# Mutations in a minibinder against an SseB N-terminal domain protein

An arginine in the target's C-terminal loop stands out in this site, because separate stretches of the binder converge on it. The target is an SseB protein N-terminal domain-containing protein from Amycolatopsis, possibly a single domain of it, and the binder has 71 residues. All structures and outcomes here are computed, not measured.

Target sequence: MEGQVGEPGSEPALVACAKDVLAGSRGLHDFGSVFARATIYGRRPAHPGVETVDVDGRGRWTFVFSTPQRLAAHAGDCDVYATTGADLLGQLPPGIGVMLDPDDRHRFAVLVGARRREEAG

Starting binder sequence: QLDVVFIPFDDELGIYIVEDEDGEGYPFVFKDKEKAERYFKELEEEFDVRLYYSKEEDAYYIVVDLPEELQ

In silico complex, binder last:
């Protein structure tokens, strides 16, 4: 039977969008929209909140992953949370950066509370 | 809400805080001039960002500023 879609790509739409941005066919704003709706995975901390990493001289970051497999490749077997990008951003304390897929070429930093440009009056 | 920057970058942890007279910022490194300029052009429309070139590293940096109250 011809015309049936084979296996869906092994990659989520979020990763496809990230790669399209890297290739120049989509903009950063498009990535933001896709990220907000995407399911992302992280290591569930022992205490409530999000797990963060203090990078000496480089701020505080939480790592999130587009797939459970990427999380496992990074952190090994661990407790996992799953949420949407929008939900994560809504619960982050100010000054915490998000790193999507840190071990992949399509990695993205996500910075909440970035200073807006003042408009000329 | 909506003060969120999304940015790729070339180094896995080429992120550090830089301090200058305008406050602290996060630099993101790029090896490709055209990519750096493209992302900078997109971001500068809405955000307070700066673009630098380092001769020593032959690399471009986009610095994303954060307000002091977020430190």
């Amino acid at each position: 039977m011809e015309g049936q879609v084979g296996e869906p790509g092994s990659e989520p739409a979020l990763v496809a969008c990230a790669k399209d941005v890297l290739a120049g066919s989509r903009g950063l704003h498009d990535f933001g929209s896709v990220f907000a709706r995407a399911t992302i995975y992280g290591r569930r901390p022992a205490h409530p909140g999000v797990e963060t990493v203090d990078v000496d001289g480089r701020g505080r970051w939480t790592f999130v992953f587009s797939t459970p497999q990427r999380l496992a490749a990074h952190a090994g077997d661990c407790d996992v949370y799953a949420t949407t990008g929008a939900d994560l951003l809504g619960q982050l304390p100010p000054g915490i950066g998000v790193m999507l897929d840190p071990d992949d070429r399509h990695r993205f930093a996500v910075l909440v509370g970035a200073r807006r440009r003042e408009e000329a009056g | 809400q909506l003060d969120v920057v999304f940015i790729p970058f070339d180094d896995e942890l080429g992120i550090y805080i830089v301090e200058d007279e305008d406050g602290e910022g996060y630099p993101f490194v790029f090896k490709d001039k055209e990519k750096a300029e493209r992302y900078f052009k997109e971001l500068e429309e809405e955000f307070d960002v700066r673009l630098y070139y380092s001769k020593e590293e032959d690399a471009y940096y986009i610095v994303v500023d954060l307000p002091e109250e977020l430190q």

That arginine, target Arg115, pairs with the backbones of binder Asp48 and Asp65. The binder's first strand runs along target Ala109 to Leu111, and its helix covers target Val21 and Leu28. Each step mutates the parent, meaning the best binder so far, and is compared with it.

## Step 1: L2I and F47N

Both binder residues lie in loops: Leu2 has no stable contact, and Phe47 rests on target Ala114. The variant's predicted binding is weaker than the parent's. Ile2 reaches target Val112, but Asn47 holds nothing, and binder Asp3 loses its salt bridge to target Arg116. Removing the ring may loosen this region.

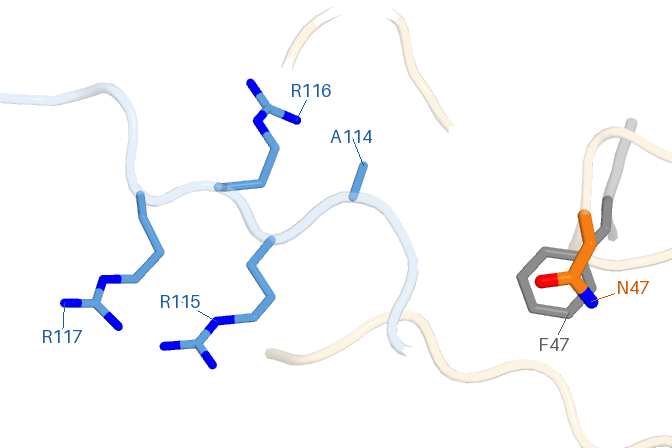
F47N near target Ala114 to Arg117, with the old side chain gray, the new one orange and target residues blue. Throughout, dashed lines are the polar contacts of just the one model drawn; the text goes by what most predictions agree on, which may be fewer bonds.

## Step 2: F6Q and E45Y

Binder Phe6, on the first strand, nestles among target Phe31, Gly32, Phe35, Phe108 and Val110; helical Glu45 has no lasting partner. The variant shows greatly reduced predicted binding and cannot be placed reliably. A polar amide probably suits this aromatic pocket poorly, although E45Y may contribute.

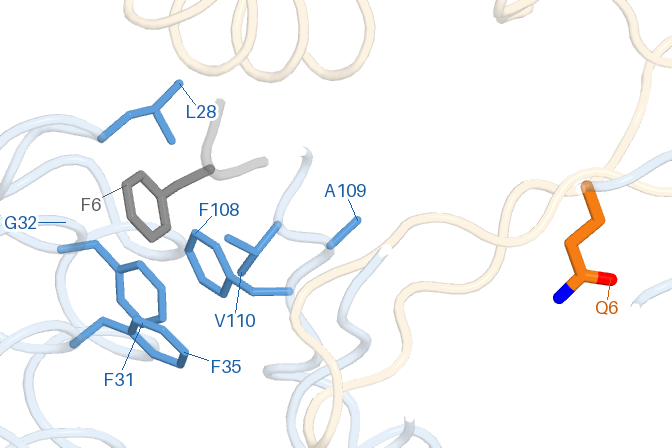
F6Q overlaid on the parent's pose, among target Phe31, Phe35, Phe108 and Val110.

## Step 3: E12K, Y16E and Y39F

In a binder loop, Glu12 is unengaged and Tyr16 leans on target Arg58; helical Tyr39 covers target Val21 and Leu28. Together, the mutations appear to favor binding in the model, and they are kept. Lys12 forms a salt bridge with target Asp103, Glu16 only grazes Arg58, and Phe39 retains the nonpolar packing. The new charge pair and the loss of a hydroxyl beside hydrophobic residues could both help.

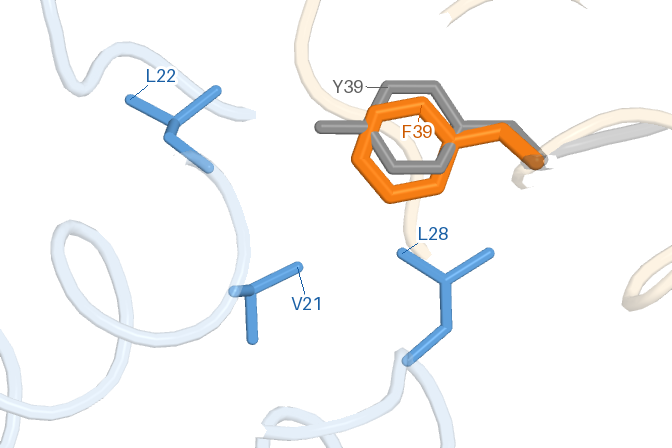
Y39F beside target Val21, Leu22 and Leu28.

## Step 4: I7A and K12E

Binder Ile7 shares a strand backbone hydrogen bond with target Ala109, and Lys12 pairs with target Asp103. The variant is predicted to engage far less strongly than the parent, with no dependable pose. Glu12 gives up the salt bridge, but the starting design tolerates it, so suspicion also falls on Ala7, which favors strands less than isoleucine does.

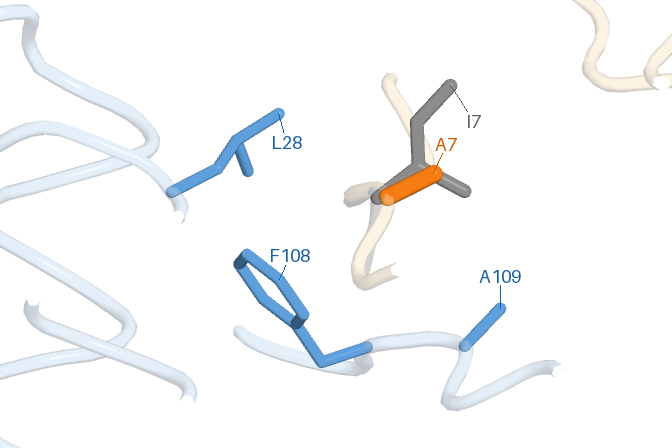
I7A near target Leu28, Phe108 and Ala109.

## Step 5: P8L and D65E

Binder Pro8, just past the first strand, touches target Leu22 and Phe108; Asp65, on the fifth strand, bonds to the backbone of target Arg115. Predicted affinity is severely compromised, and the binder's position becomes uncertain. Because D65E preserves charge, losing proline's rigid ring seems the likelier cause.

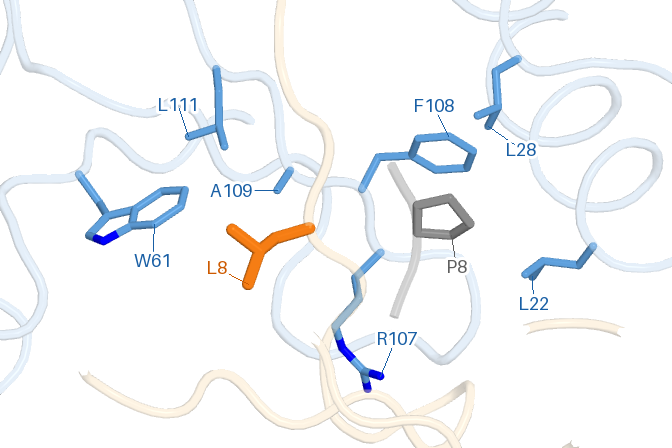
P8L overlaid on the parent's pose, near target Leu22, Leu28 and Phe108.

## Step 6: D22P and D65F

Binder loop residue Asp22 brushes target Arg115, which binder Asp65 holds through the backbone. Modelled engagement improves, and this variant becomes the parent. Phe65 keeps the backbone bond and also lies against the arginine, while Pro22 makes no persistent contact. Aromatic rings pack well with arginine, although loop stiffening by proline may matter too.

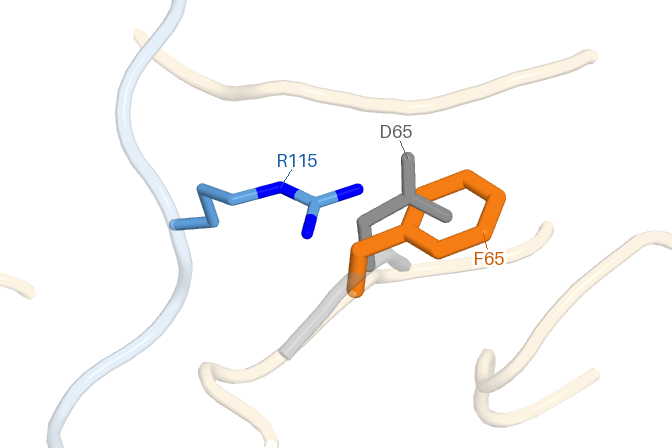
D65F beside target Arg115.

## Step 7: E21P, E42V and D48N

Binder loop residue Glu21 has no regular partner. Helical Glu42 rests on target Gly27 and Leu28, hydrogen-bonding to the latter's backbone, and loop residue Asp48 holds target Arg115 by backbone pairing, packing and a salt bridge. The computed association is far weaker than the parent's, and no clear arrangement emerges. Valine cannot supply the side-chain hydrogen bond, asparagine lacks the charge, and proline could distort its loop.

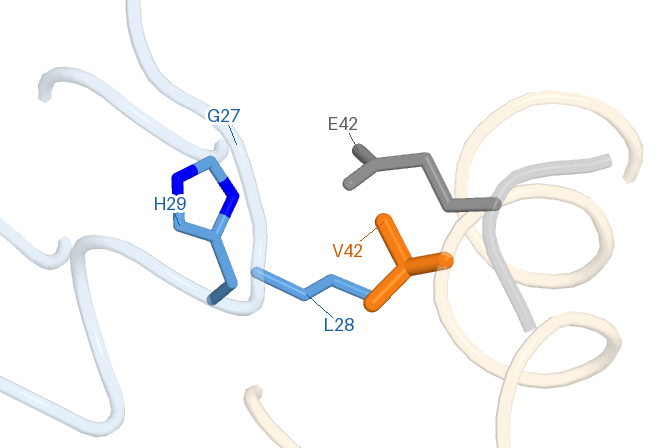
E42V overlaid on the parent's pose, beside target Gly27, Leu28 and His29.

## Step 8: P8R and D20Q

Binder Pro8 sits against target Leu22 and Phe108, whereas Asp20, on the second strand, has no stable contact. The variant shows sharply reduced predicted binding, without a trustworthy pose. A long, charged arginine plausibly fits this nonpolar spot badly, though its effect is not isolated.

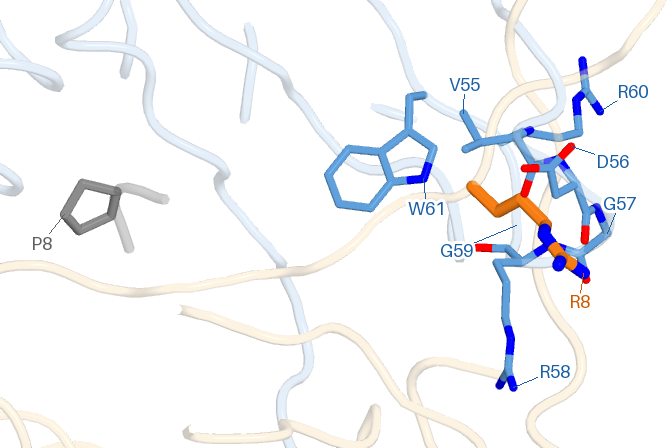
P8R overlaid on the parent's pose, with target Val55 to Trp61.

## Step 9: P8V, E16L and D48N

In the binder's loops, Pro8 meets target Leu22 and Phe108, Glu16 is unengaged, and Asp48 pairs with target Arg115. In the model, the combination appears to disfavor binding strongly, leaving the new contacts unknown. Even a small hydrophobic residue may not replace proline's backbone constraint, but D48N, shared with step 7, is also suspect.

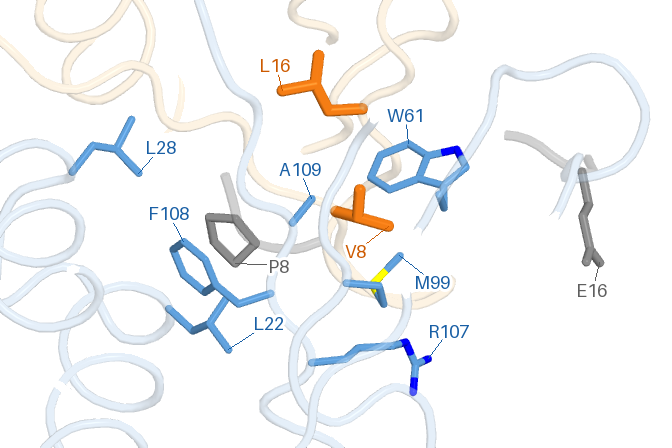
P8V and E16L with target Leu22, Trp61, Met99 and Phe108.

## Step 10: F9P, P67E and E69K

Binder loop residue Phe9 covers target Met99, Arg107 and Ala109. In the binder's tail, Pro67 skims target Gly113 and Arg115, and Glu69 is free. The variant is predicted to engage more strongly, and all three mutations carry forward.

Glu67 gains a backbone bond to target Gly113 and packs against Arg115. Pro9 keeps a backbone bond to target Arg107, Lys69 grazes target Gly95, and binder Leu70 reaches target Trp61. Replacing Pro67 frees a backbone amide, which may help seat the tail, but no single mutation can be credited.

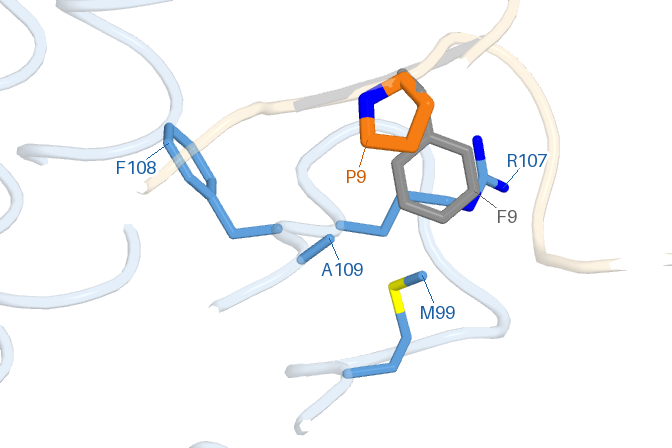
F9P beside target Met99 and Arg107 to Ala109.

## Step 11: D10F, F39L and D48N

Binder loop residue Asp10 has a backbone hydrogen bond to target Arg107, Phe39 spans target Val21, Leu22 and Leu28, and Asp48 holds target Arg115. Expected affinity is heavily compromised, and the complex is poorly defined. Leucine may underfill the hydrophobic patch, though either accompanying mutation could be responsible.

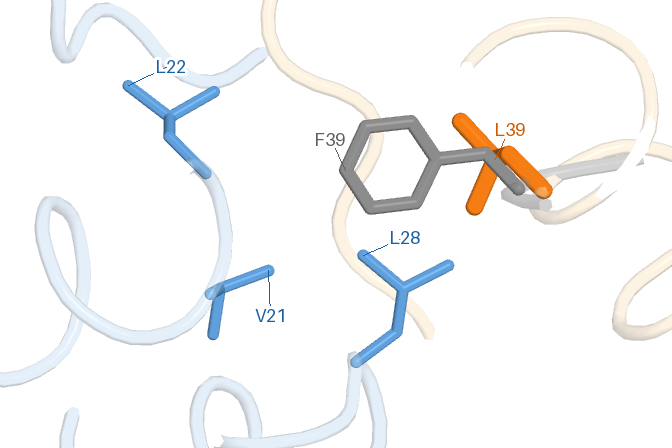
F39L overlaid on the parent's pose, beside target Val21, Leu22 and Leu28.

## Step 12: E45Q and D48A

Binder Glu45 lightly touches target Arg117, and Asp48 forms its salt bridge with target Arg115. Computed engagement is comparable to that of the parent, which stays. Ala48 retains the backbone bond and packing without any charge, suggesting that this salt bridge is dispensable and that its loss alone does not explain the D48N variants.

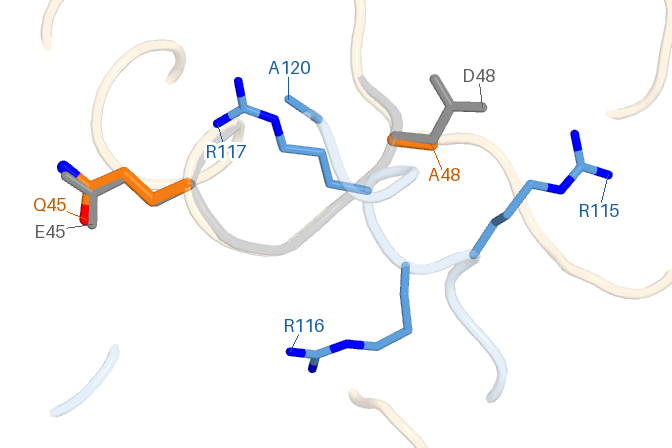
D48A and E45Q near target Arg115, Arg116 and Arg117.

## Step 13: E42T and D48S

Binder Glu42 hydrogen-bonds to the backbone of target Leu28, while Asp48 lies against target Arg115. Predicted binding is much weaker than the parent's, with no credible placement. Threonine is probably too short for glutamate's bond and, like valine, is a β-branched residue ill suited to helices. Tolerance of Ala48 points toward E42T without clearing serine.

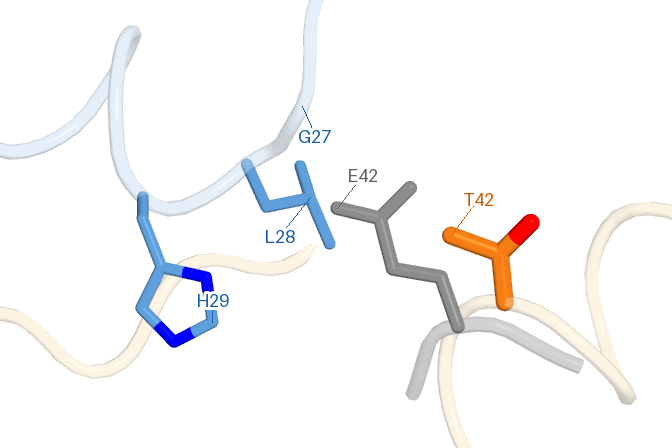
E42T beside target Gly27, Leu28 and His29.

## Step 14: P9S, K35E and E46I

Binder Pro9 contacts target Arg107; on the helix, Lys35 brushes target Leu22 and Glu46 pairs with the backbone of target Arg117. The variant shows a large drop in modelled binding, and its pose is unresolved. Serine may loosen the loop, and E46I removes an acid beside an arginine-rich segment, but the causes cannot be separated.

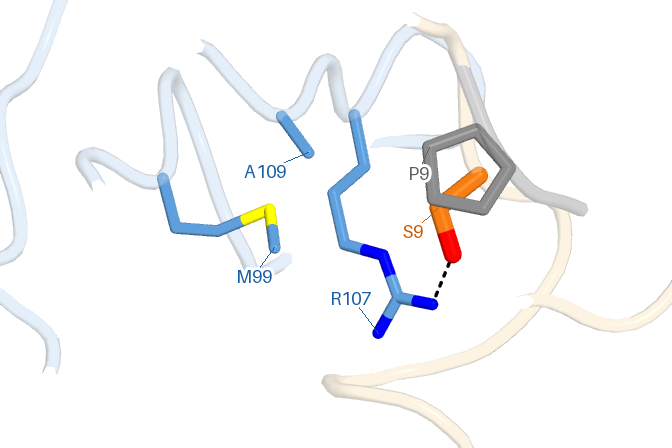
P9S near target Met99, Arg107 and Ala109.

## Step 15: I7L and L70V

Binder Ile7 bonds to and rests on target Ala109, and Leu70, in the tail, touches target Gly59, Trp61, Gly95 and Ile96. The pair appears to disfavor binding in the model. Leu7 keeps only the backbone bond, Val70 loses its hold, and binder Gln71 releases target Arg60 and Gly95. Valine may be too short to anchor the tail, and poorer strand packing could add to the loss.

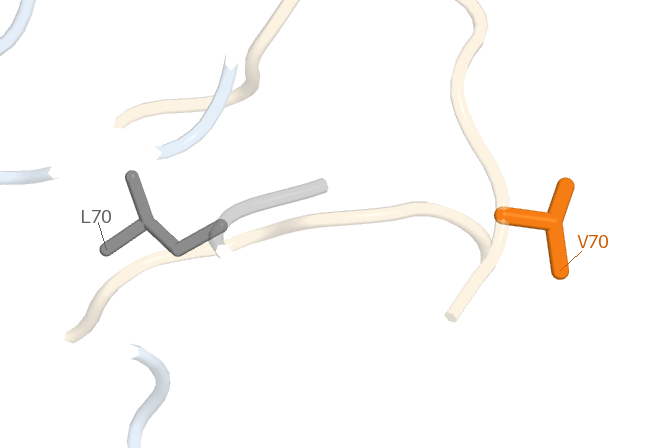
L70V with the parent overlaid on the new pose and no target residue near enough to draw.

## Step 16: K35Q, D48Q and E67P

Binder Lys35 grazes target Leu22, Asp48 holds target Arg115, and Glu67 pairs with the backbone of target Gly113. The variant is expected to engage far less strongly, and no reliable pose results. Proline cannot donate a backbone hydrogen bond, yet earlier parents carry Pro67, so the contacts do not fully explain so large a loss.

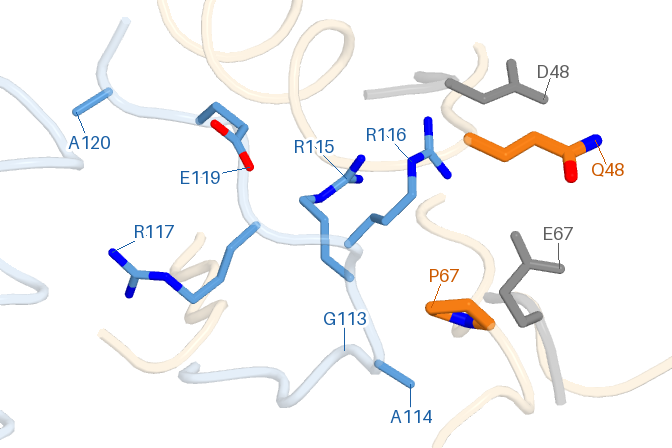
E67P and D48Q along target Gly113 to Arg117.

## Step 17: D3N, P9I and D48E

In the binder's loops, Asp3 pairs with the backbones of target Gly113 and Ala114, Pro9 meets target Arg107, and Asp48 holds target Arg115. Predicted affinity is essentially unaltered, so the parent stays. Asn3 adds a hydrogen bond to target Arg116, Ile9 spreads over target Met99 and Arg107 to Ala109, and Glu48 preserves aspartate's contacts. Binder Lys12 loses its salt bridge to target Asp103, perhaps offsetting the gains.

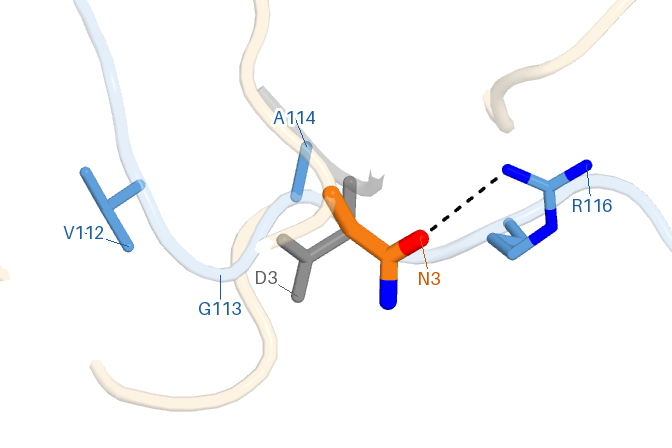
D3N near target Val112, Gly113, Ala114 and Arg116.

## Step 18: D3N and I15G

Binder Asp3 bonds to target Gly113 and Ala114 through its backbone, and loop residue Ile15 now lacks a stable contact. Modelled engagement improves over the parent, and both mutations are kept. Asn3 again bonds to target Arg116, Gly15 makes a backbone hydrogen bond to target Arg58, and binder Asp20 gains a salt bridge with target Arg115. Glycine may let the loop settle while Lys12 keeps its partner, though neither mutation is tested alone.

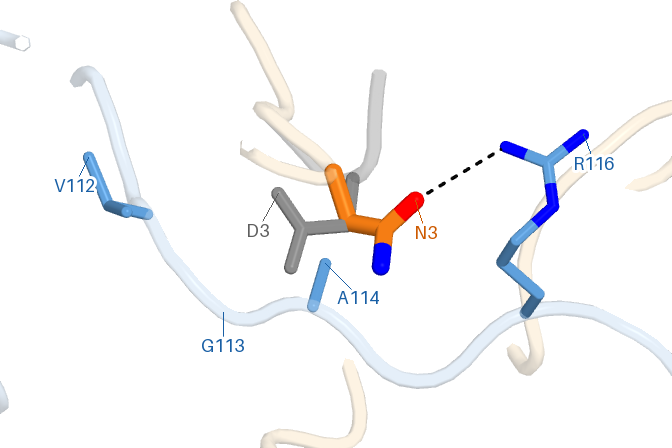
D3N beside target Gly113, Ala114 and Arg116.

## The final design and what the target wants

The step 18 variant is the best overall and is predicted to bind far better than the starting design. It carries D3N, F9P, E12K, I15G, Y16E, D22P, Y39F, D65F, P67E and E69K.

Final binder sequence: QLNVVFIPPDDKLGGEIVEDEPGEGYPFVFKDKEKAERFFKELEEEFDVRLYYSKEEDAYYIVVFLEEKLQ

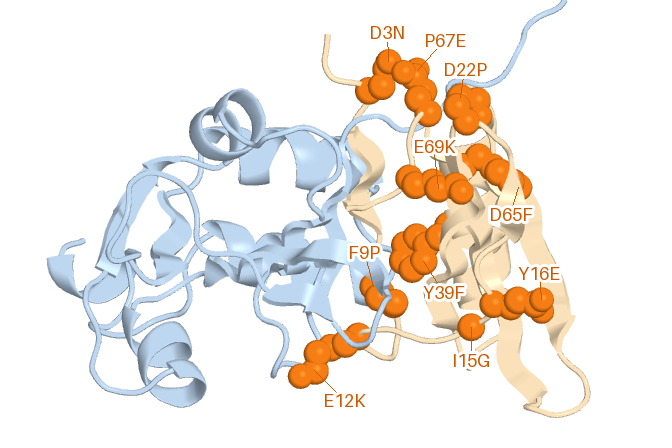
The final complex, with the target pale blue, the binder pale orange and side chains that differ from the start as orange spheres.

The predictions favor a binder strand paired with target Ala109 to Leu111, carrying an aromatic Phe6 for the phenylalanine-lined pocket and a β-branched Ile7, followed by a rigid Pro8. On the binder's helix, they favor an aromatic ring at position 39 over target Val21 and Leu28, and a glutamate at 42 that reaches the target backbone. Because every step combines mutations, these preferences remain inferences.

The target's Gly113 to Arg117 loop is held largely by backbone hydrogen bonds from binder positions 3, 46, 48, 65 and 67. The favored designs add an amide at 3, a ring at 65 and glutamate in place of proline at 67. Elsewhere they have a positive charge at 12 facing target Asp103, glycine at 15, and leucine at 70 against target Trp61.

The predictions argue against making binder position 6 polar, replacing Pro8, placing short branched residues at 42, or shortening the side chains at 7 and 70. Position 9 accepts phenylalanine, proline or isoleucine. Position 48 accepts aspartate, glutamate or alanine, whereas asparagine, serine and glutamine appear there only in variants predicted to bind far more weakly.